# Designing a nanobody against the ribonuclease P protein

How does a binder grip a surface that mixes arginines and lysines with aromatic and aliphatic side chains? Charged groups need partners when they give up water, while nonpolar ones need a close fit. That is the problem posed by this site on the ribonuclease P protein component from Cyanobacteriota.

Target sequence: MGLPSRHRLKRRWDFQSVYQQGIRRSSLNLIIRALPRTDNSSDSSIDTKIGISISRKVSKKAVVRNRIKRQIRSAFRDLLPKVSSGWLIVVIVKPSAQECNYEHFLRELEQLFIKAEIIHGH

Starting nanobody: QVQLVESGGGLAKPGGSLRLSCVATGTISSNNVMGWYRQAPGKDRELVAEISSAGRTNYADSVKGRFTISRDDAKNAVYLQMSDLKSEDTAVYYCNIELLIYGGPEPLIDQYWGQGTRVTVSS

This is the structural model for those sequences.
Amino acid sequence: MGLPSRHRLKRRWDFQSVYQQGIRRSSLNLIIRALPRTDNSSDSSIDTKIGISISRKVSKKAVVRNRIKRQIRSAFRDLLPKVSSGWLIVVIVKPSAQECNYEHFLRELEQLFIKAEIIHGH
Amino acid sequence: QVQLVESGGGLAKPGGSLRLSCVATGTISSNNVMGWYRQAPGKDRELVAEISSAGRTNYADSVKGRFTISRDDAKNAVYLQMSDLKSEDTAVYYCNIELLIYGGPEPLIDQYWGQGTRVTVSS
């Protein structure tokens, strides 16, 4: 089962906003840029949204890049019960991530989200 | 597609200053983040400072108050003014640019790196 559309970052200007204004946290294989929403105008959804950026420098093979995207989306979905609402998140995949499996991504995303206060620790 | 050339590294005494410069050439989107990373022997590469095209800065805790990042968009250049240098600042410093690229079904963030410039701080 894939990540529901309400949790997928799609809009070009959302990517731009996160990229220009978001906080940055890094792990061994991933970087996140994250921006809490401050715009309450007409947006009725506060669902946290994730976008995943994987350069061809990580892999020239689309099948590999799509596999990594699926693994990261699955990890995010499994973290959703702990994730605060109202965040725009872009995950940037480092070349070293070619060696990663689902468990690596789950662990690193949780670590990054705690560091960014997207997931509250104790 | 993007080339980064660093300069300004060298030898400094504790308490001294250095200014690093990096010029980016090639196809550079208006939405970018330029920055400096460093790697000491036996350690992982770490962010030192970054500055977005909107002017937002981010510094590693270890350099706050001592280092200042700035950019010149006309030259596609980024600068790191390093003051109150410590032996712990000894590393190879790498220039980095992240580009937000629009051209496919979804935006892509891509990174380019310079070759590095060595900074040595020793008494």

All structures and outcomes here are model predictions, not experimental results. Residues are numbered sequentially along each chain, not by an antibody scheme. Each step edits the best design so far, called the current lead, and is compared with it.

## 1. Binder position 58

Q: Will N58E let the binder engage the target more strongly?

A: No, the prediction is about as strongly, so the starting design remains the current lead. Asn58 in CDR2 only grazes target Arg24. Glutamate hydrogen-bonds to that residue's backbone and forms a salt bridge with target Arg25, while binder Leu47 loses its packing on Arg24. The gains may be offset by that loss or by the cost of shedding water.

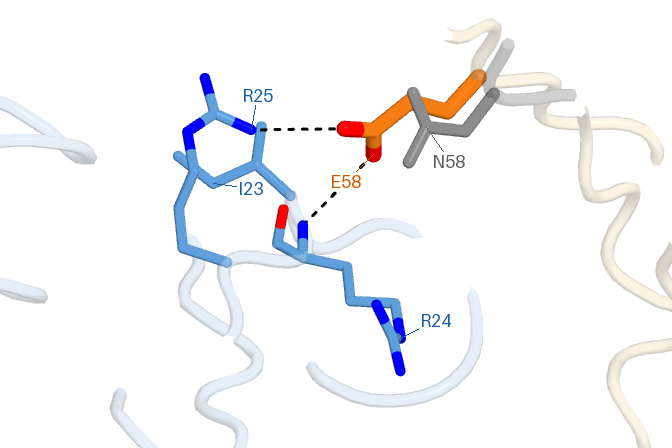
N58E beside target Ile23, Arg24 and Arg25, with the old side chain gray, the new one orange and target residues blue. Only one of the repeated predictions is pictured each time, with dashes for its possible hydrogen bonds; the text counts only contacts that most of the models share.

## 2. Binder position 33

Q: What's V33E likely to do to binding?

A: Likely diminish it, so the edit is dropped. Val33 in CDR1 packs against target Tyr19. Glutamate gives up that packing for a backbone hydrogen bond and a salt bridge to target Arg33, but binder Glu50 loses its own bridge to that arginine. The binder seems to trade a nonpolar contact for a charge pair it already had.

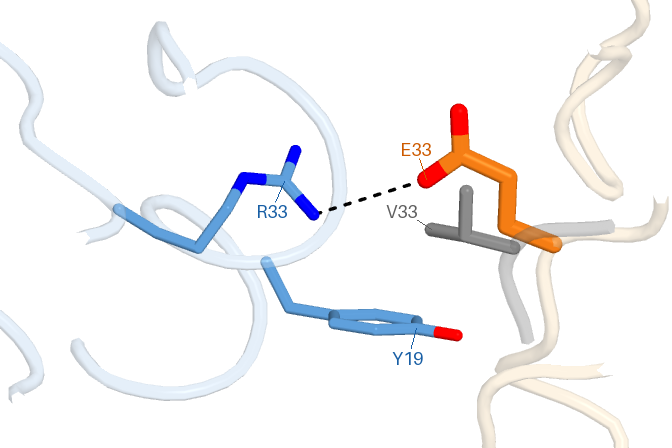
V33E with target Tyr19 and Arg33.

## 3. Binder positions 99 and 108

Q: Quick question: does L99V/L108S make the binder bind the target better?

A: No, it is predicted to bind worse, and neither edit stays. In CDR3, Leu99 brushes target Tyr19, whereas valine makes no lasting contact. Leu108 lies lightly along target Ser53, Ile54 and Ser55, whereas serine only just reaches Ser53. Even light nonpolar contacts may matter, though the two effects cannot be separated.

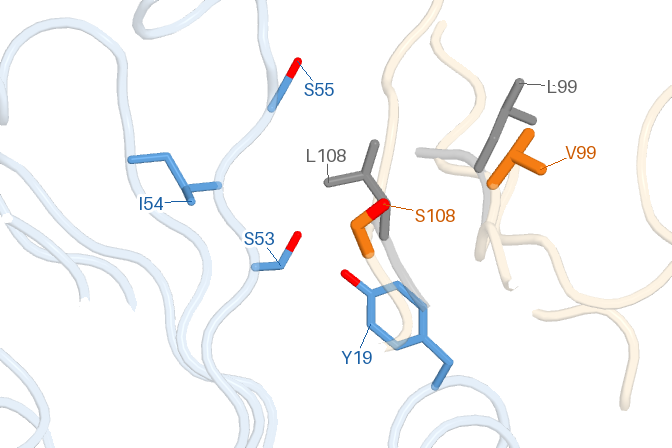
L99V/L108S near target Tyr19, Ser53, Ile54 and Ser55.

## 4. Binder position 33

Q: Is this binder improved by V33I?

A: It appears so in the prediction, and the variant becomes the current lead. Isoleucine keeps valine's packing on target Tyr19 and also reaches target Arg33. Its extra carbon probably fills space at the interface while preserving the branched, nonpolar character of the position.

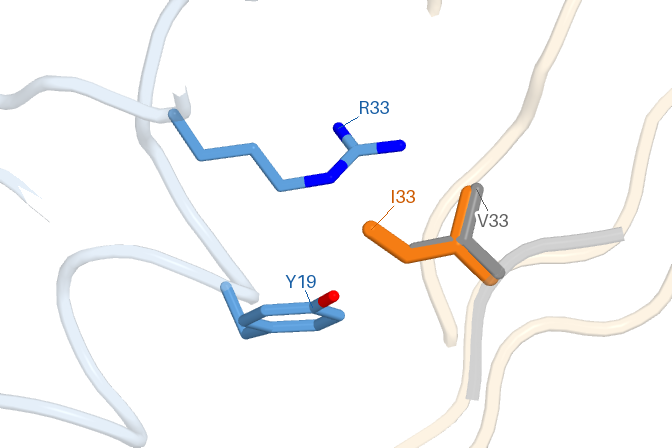
V33I with target Tyr19 and Arg33.

## 5. Binder positions 53 and 109

Q: True or false: S53G/I109F strengthens binding to the target.

A: True, predicted binding improves, and both edits are carried forward. In CDR3, Ile109 packs on target Tyr19, Ser53 and Ile92. Phenylalanine spreads across target Phe15, Val18, Tyr19, Arg33, Val90 and Ile92, keeping the backbone hydrogen bond to target Ser53. In CDR2, glycine gives up the serine's hydrogen bond to target Gln20. Filling a largely hydrophobic pocket is the plausible gain, but this step does not isolate it.

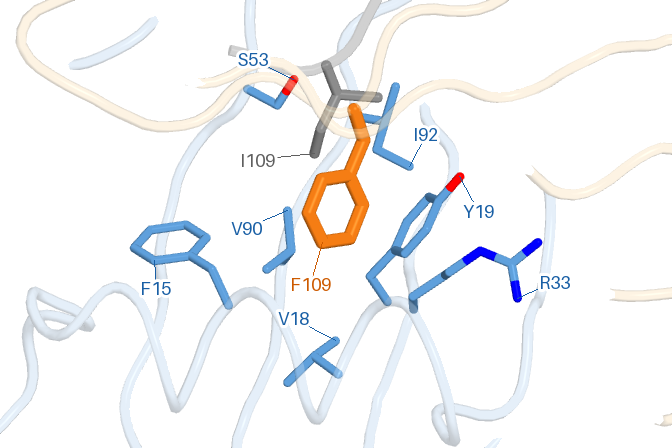
I109F among target Phe15, Val18, Tyr19, Arg33, Val90 and Ile92.

## 6. Binder positions 31 and 110

Q: Will N31Y/D110T let the binder engage the target more strongly?

A: No, far less strongly according to the model, so the current lead stands. In CDR1, Asn31 has a backbone hydrogen bond to target Tyr19, which tyrosine exchanges for packing on target Gln16 and Gln20. In CDR3, Asp110 pairs with target Lys57, whereas neutral threonine finds no steady partner. The lost salt bridge is a reasonable suspect, though either edit could be responsible.

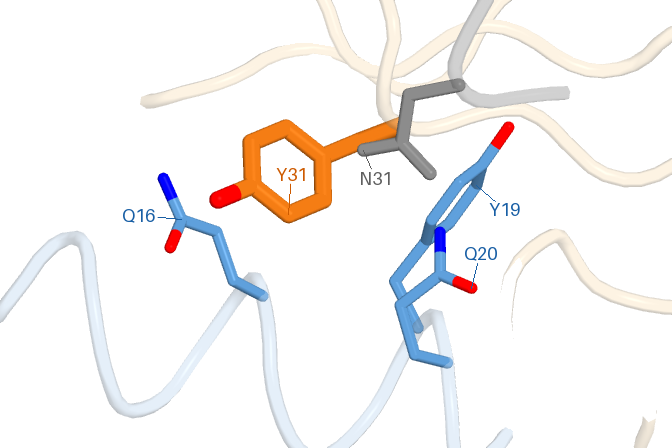
N31Y with target Gln16, Tyr19 and Gln20.

## 7. Binder position 108

Q: What's L108E likely to do to binding?

A: Likely diminish it greatly, and leucine stays. In the current lead, Leu108 rests on target Ser53, Ile54 and Ser55. Glutamate only skims these and target Arg56, forming no salt bridge, and binder Asn31 and Ile33 lose their backbone hydrogen bonds to target Tyr19. As in step 3, this position seems to need nonpolar bulk.

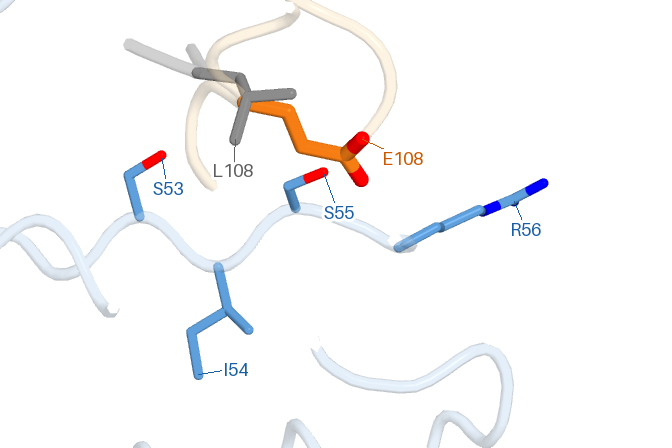
L108E alongside target Ser53, Ile54, Ser55 and Arg56.

## 8. Binder position 98

Q: Quick question: does E98D make the binder bind the target better?

A: No, modelled binding is much worse, and the edit is discarded. Glu98 in CDR3 contacts target Tyr19 and forms salt bridges with target Arg24 and Arg33. Aspartate still packs and hydrogen-bonds with Tyr19 but loses both bridges. It carries the same charge on a side chain one carbon shorter, so reach appears to matter.

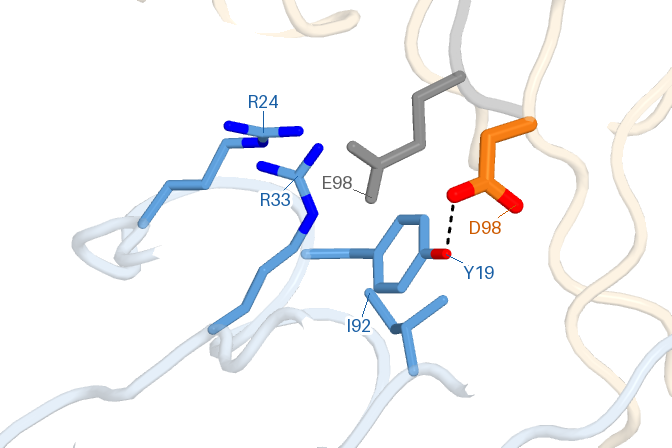
E98D with target Tyr19, Arg24, Arg33 and Ile92.

## 9. Binder positions 33 and 99

Q: Is this binder improved by I33R/L99I?

A: It appears not; predicted binding worsens sharply, and the current lead is unchanged. Ile33 packs on target Tyr19 and Leu99 grazes it, but the model cannot place the variant reliably, so its contacts are unknown. A long, positive side chain near target Arg33 could cause crowding and repulsion, though L99I may also contribute.

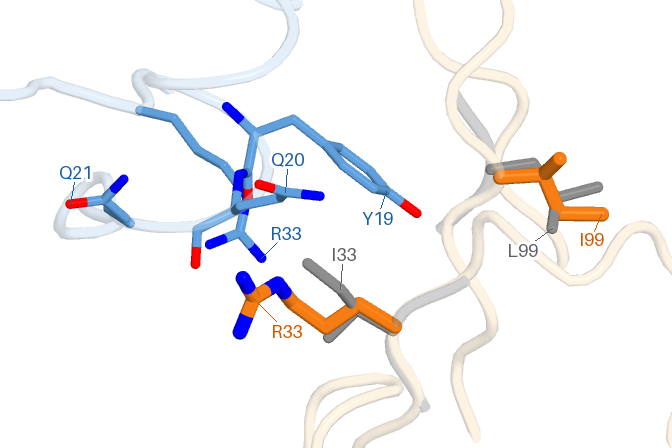
I33R/L99I laid onto the earlier design's pose, near target Tyr19, Gln20, Gln21 and Arg33.

## 10. Binder positions 102 and 107

Q: True or false: Y102S/P107A strengthens binding to the target.

A: False; computed binding gets much weaker, and both edits are dropped. In CDR3, Tyr102 packs on target Arg12, which serine hardly reaches. Alanine keeps Pro107's contact with target Phe15 and adds backbone hydrogen bonds to target Ile52 and Ser53, but the binder shifts on the target. Losing an aromatic face, proline's rigidity or both may outweigh the new bonds.

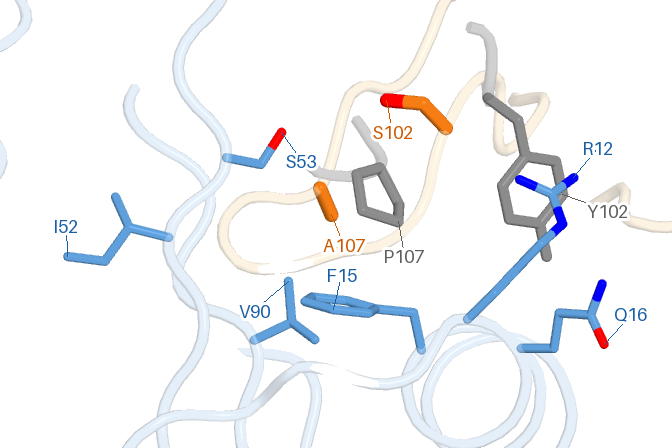
Y102S/P107A with target Arg12, Phe15, Ile52 and Ser53.

## 11. Binder position 109

Q: Will F109L let the binder engage the target more strongly?

A: No, it is expected to engage far less strongly, so phenylalanine stays. Leucine retains packing on target Tyr19 and Ile92 and the backbone bond to target Ser53, but loses target Phe15, Val18, Arg33 and Val90. This single edit suggests that the pocket needs the ring's size and shape as well as its hydrophobicity.

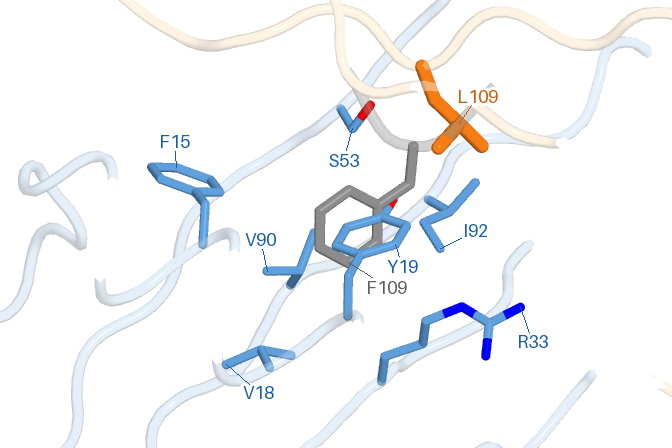
F109L among target Phe15, Val18, Tyr19, Arg33, Val90 and Ile92.

## 12. Binder positions 52 and 108

Q: What's S52G/L108A likely to do to binding?

A: Likely diminish it a great deal, so neither edit is kept. Position 52 in CDR2 has no steady target contact as either serine or glycine. Alanine reduces Leu108's packing to a faint touch on target Ser53. Nearby, binder Phe109 loses target Phe15 and Val18, and binder Asp110 loses target Lys57. Leu108 may brace this stretch of CDR3, although glycine could also loosen CDR2.

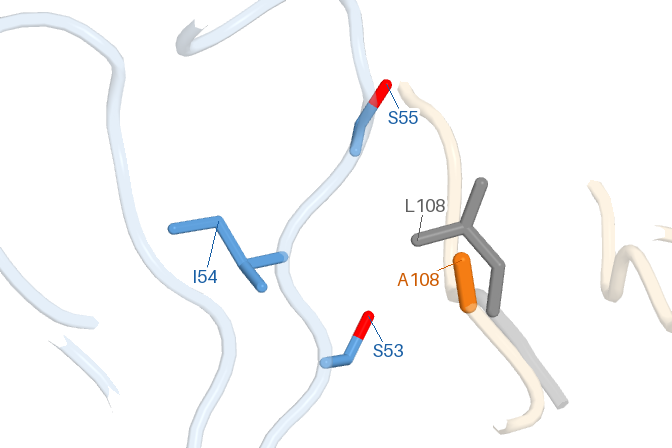
L108A beside target Ser53, Ile54 and Ser55.

## 13. Binder positions 98 and 109

Q: Quick question: does E98Q/F109Y make the binder bind the target better?

A: No, the model has it binding worse, and the current lead holds. Glutamine has Glu98's length and still contacts target Tyr19, but without the charge it loses the bridges to target Arg24 and Arg33. Tyrosine at 109 packs only on target Tyr19 and Ile92, perhaps because its hydroxyl fits the pocket poorly. Either change could explain the decline.

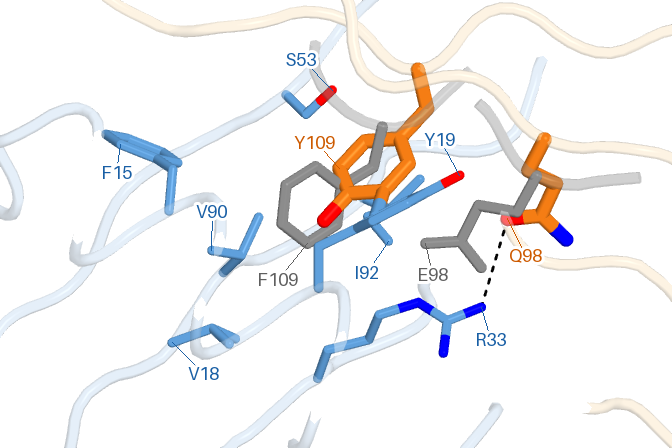
E98Q/F109Y with target Phe15, Tyr19, Arg33, Val90 and Ile92.

## 14. Binder positions 32 and 102

Q: Is this binder improved by N32V/Y102W?

A: It appears so; predicted binding rises, making this the current lead. Position 32 in CDR1 only brushes target Tyr19, before and after. Tryptophan keeps Tyr102's packing on target Arg12 and extends to target Phe15. A broad ring suits both an arginine and an aromatic neighbor, but valine's share of the gain is unknown.

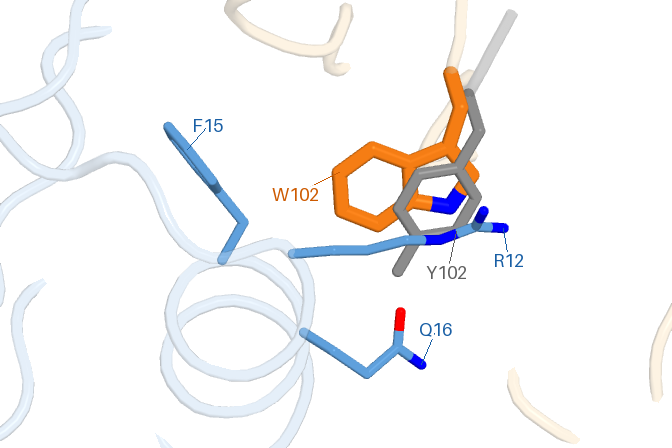
Y102W with target Arg12, Phe15 and Gln16.

## 15. Binder positions 31 and 98

Q: True or false: N31L/E98M strengthens binding to the target.

A: False; predicted binding is far weaker, and the pair is discarded. Leucine keeps the backbone hydrogen bond that Asn31 now makes to target Gln20 and adds packing on target Gln16. Methionine packs on target Tyr19 but cannot replace Glu98's salt bridge to target Arg33. Every replacement at 98 loses this bridge, making it a likely cause, though N31L is not tested alone.

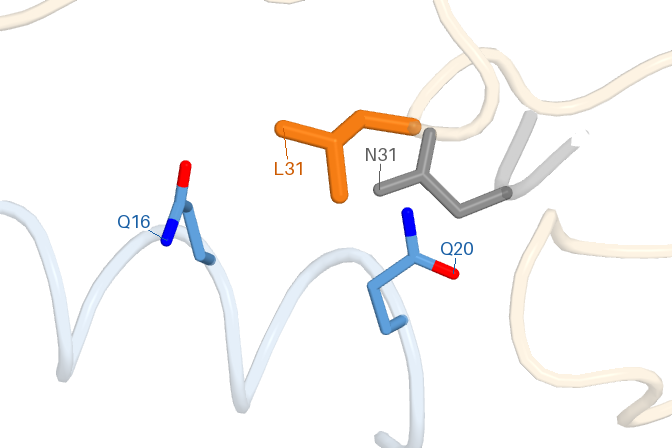
N31L with target Gln16 and Gln20.

## 16. Binder position 56

Q: Will R56K let the binder engage the target more strongly?

A: Yes, more strongly in the prediction, and the edit is kept. Arg56 in CDR2 packs on target Gln21, and lysine adds target Ile23. Binder Asn58 also settles against target Ile23 and Arg24, hydrogen-bonding to the Arg24 backbone, although binder Phe109 loses its backbone bond to target Ser53. With the charge unchanged, the slimmer side chain may let CDR2 fit more closely.

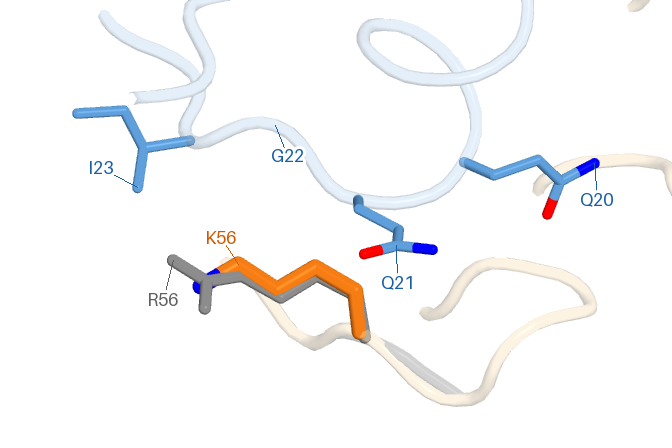
R56K with target Gln20, Gln21, Gly22 and Ile23.

## The final design

The best design overall carries N32V/V33I/S53G/R56K/Y102W/I109F. It is predicted to bind far better than the starting nanobody, with a confidently modelled interface.

Final sequence: QVQLVESGGGLAKPGGSLRLSCVATGTISSNVIMGWYRQAPGKDRELVAEISGAGKTNYADSVKGRFTISRDDAKNAVYLQMSDLKSEDTAVYYCNIELLIWGGPEPLFDQYWGQGTRVTVSS

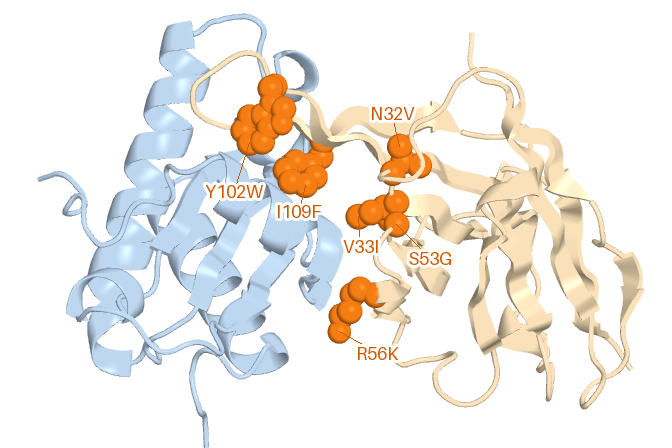
The whole final complex, with the target pale blue, the binder pale orange and side chains that differ from the start as orange spheres.

## What this target wants

The predictions favor a well-fitted nonpolar core: Phe109 in the pocket around target Tyr19, Val90 and Ile92, Ile33 against target Tyr19, and Leu108 beside target Ser55. They also favor Lys56 against target Gln21 and Ile23. A large aromatic at 102, facing target Arg12 and Phe15, looks useful, though it is only tested alongside other edits.

Acidic side chains are favored where they reach a basic partner. The clearest case is Glu98, which appears to need both length and charge to pair with target Arg33. Binder Glu50 shares that arginine, Glu106 pairs with target Lys69 and Arg73, and Asp110 with target Lys57.

The predictions argue against charge at 33, small or polar residues at 108, anything tried in place of Glu98, and a smaller or hydroxyl-bearing side chain at 109. Extra acid is not enough, even on this basic surface: the new salt bridges from positions 33 and 58 bring no predicted gain.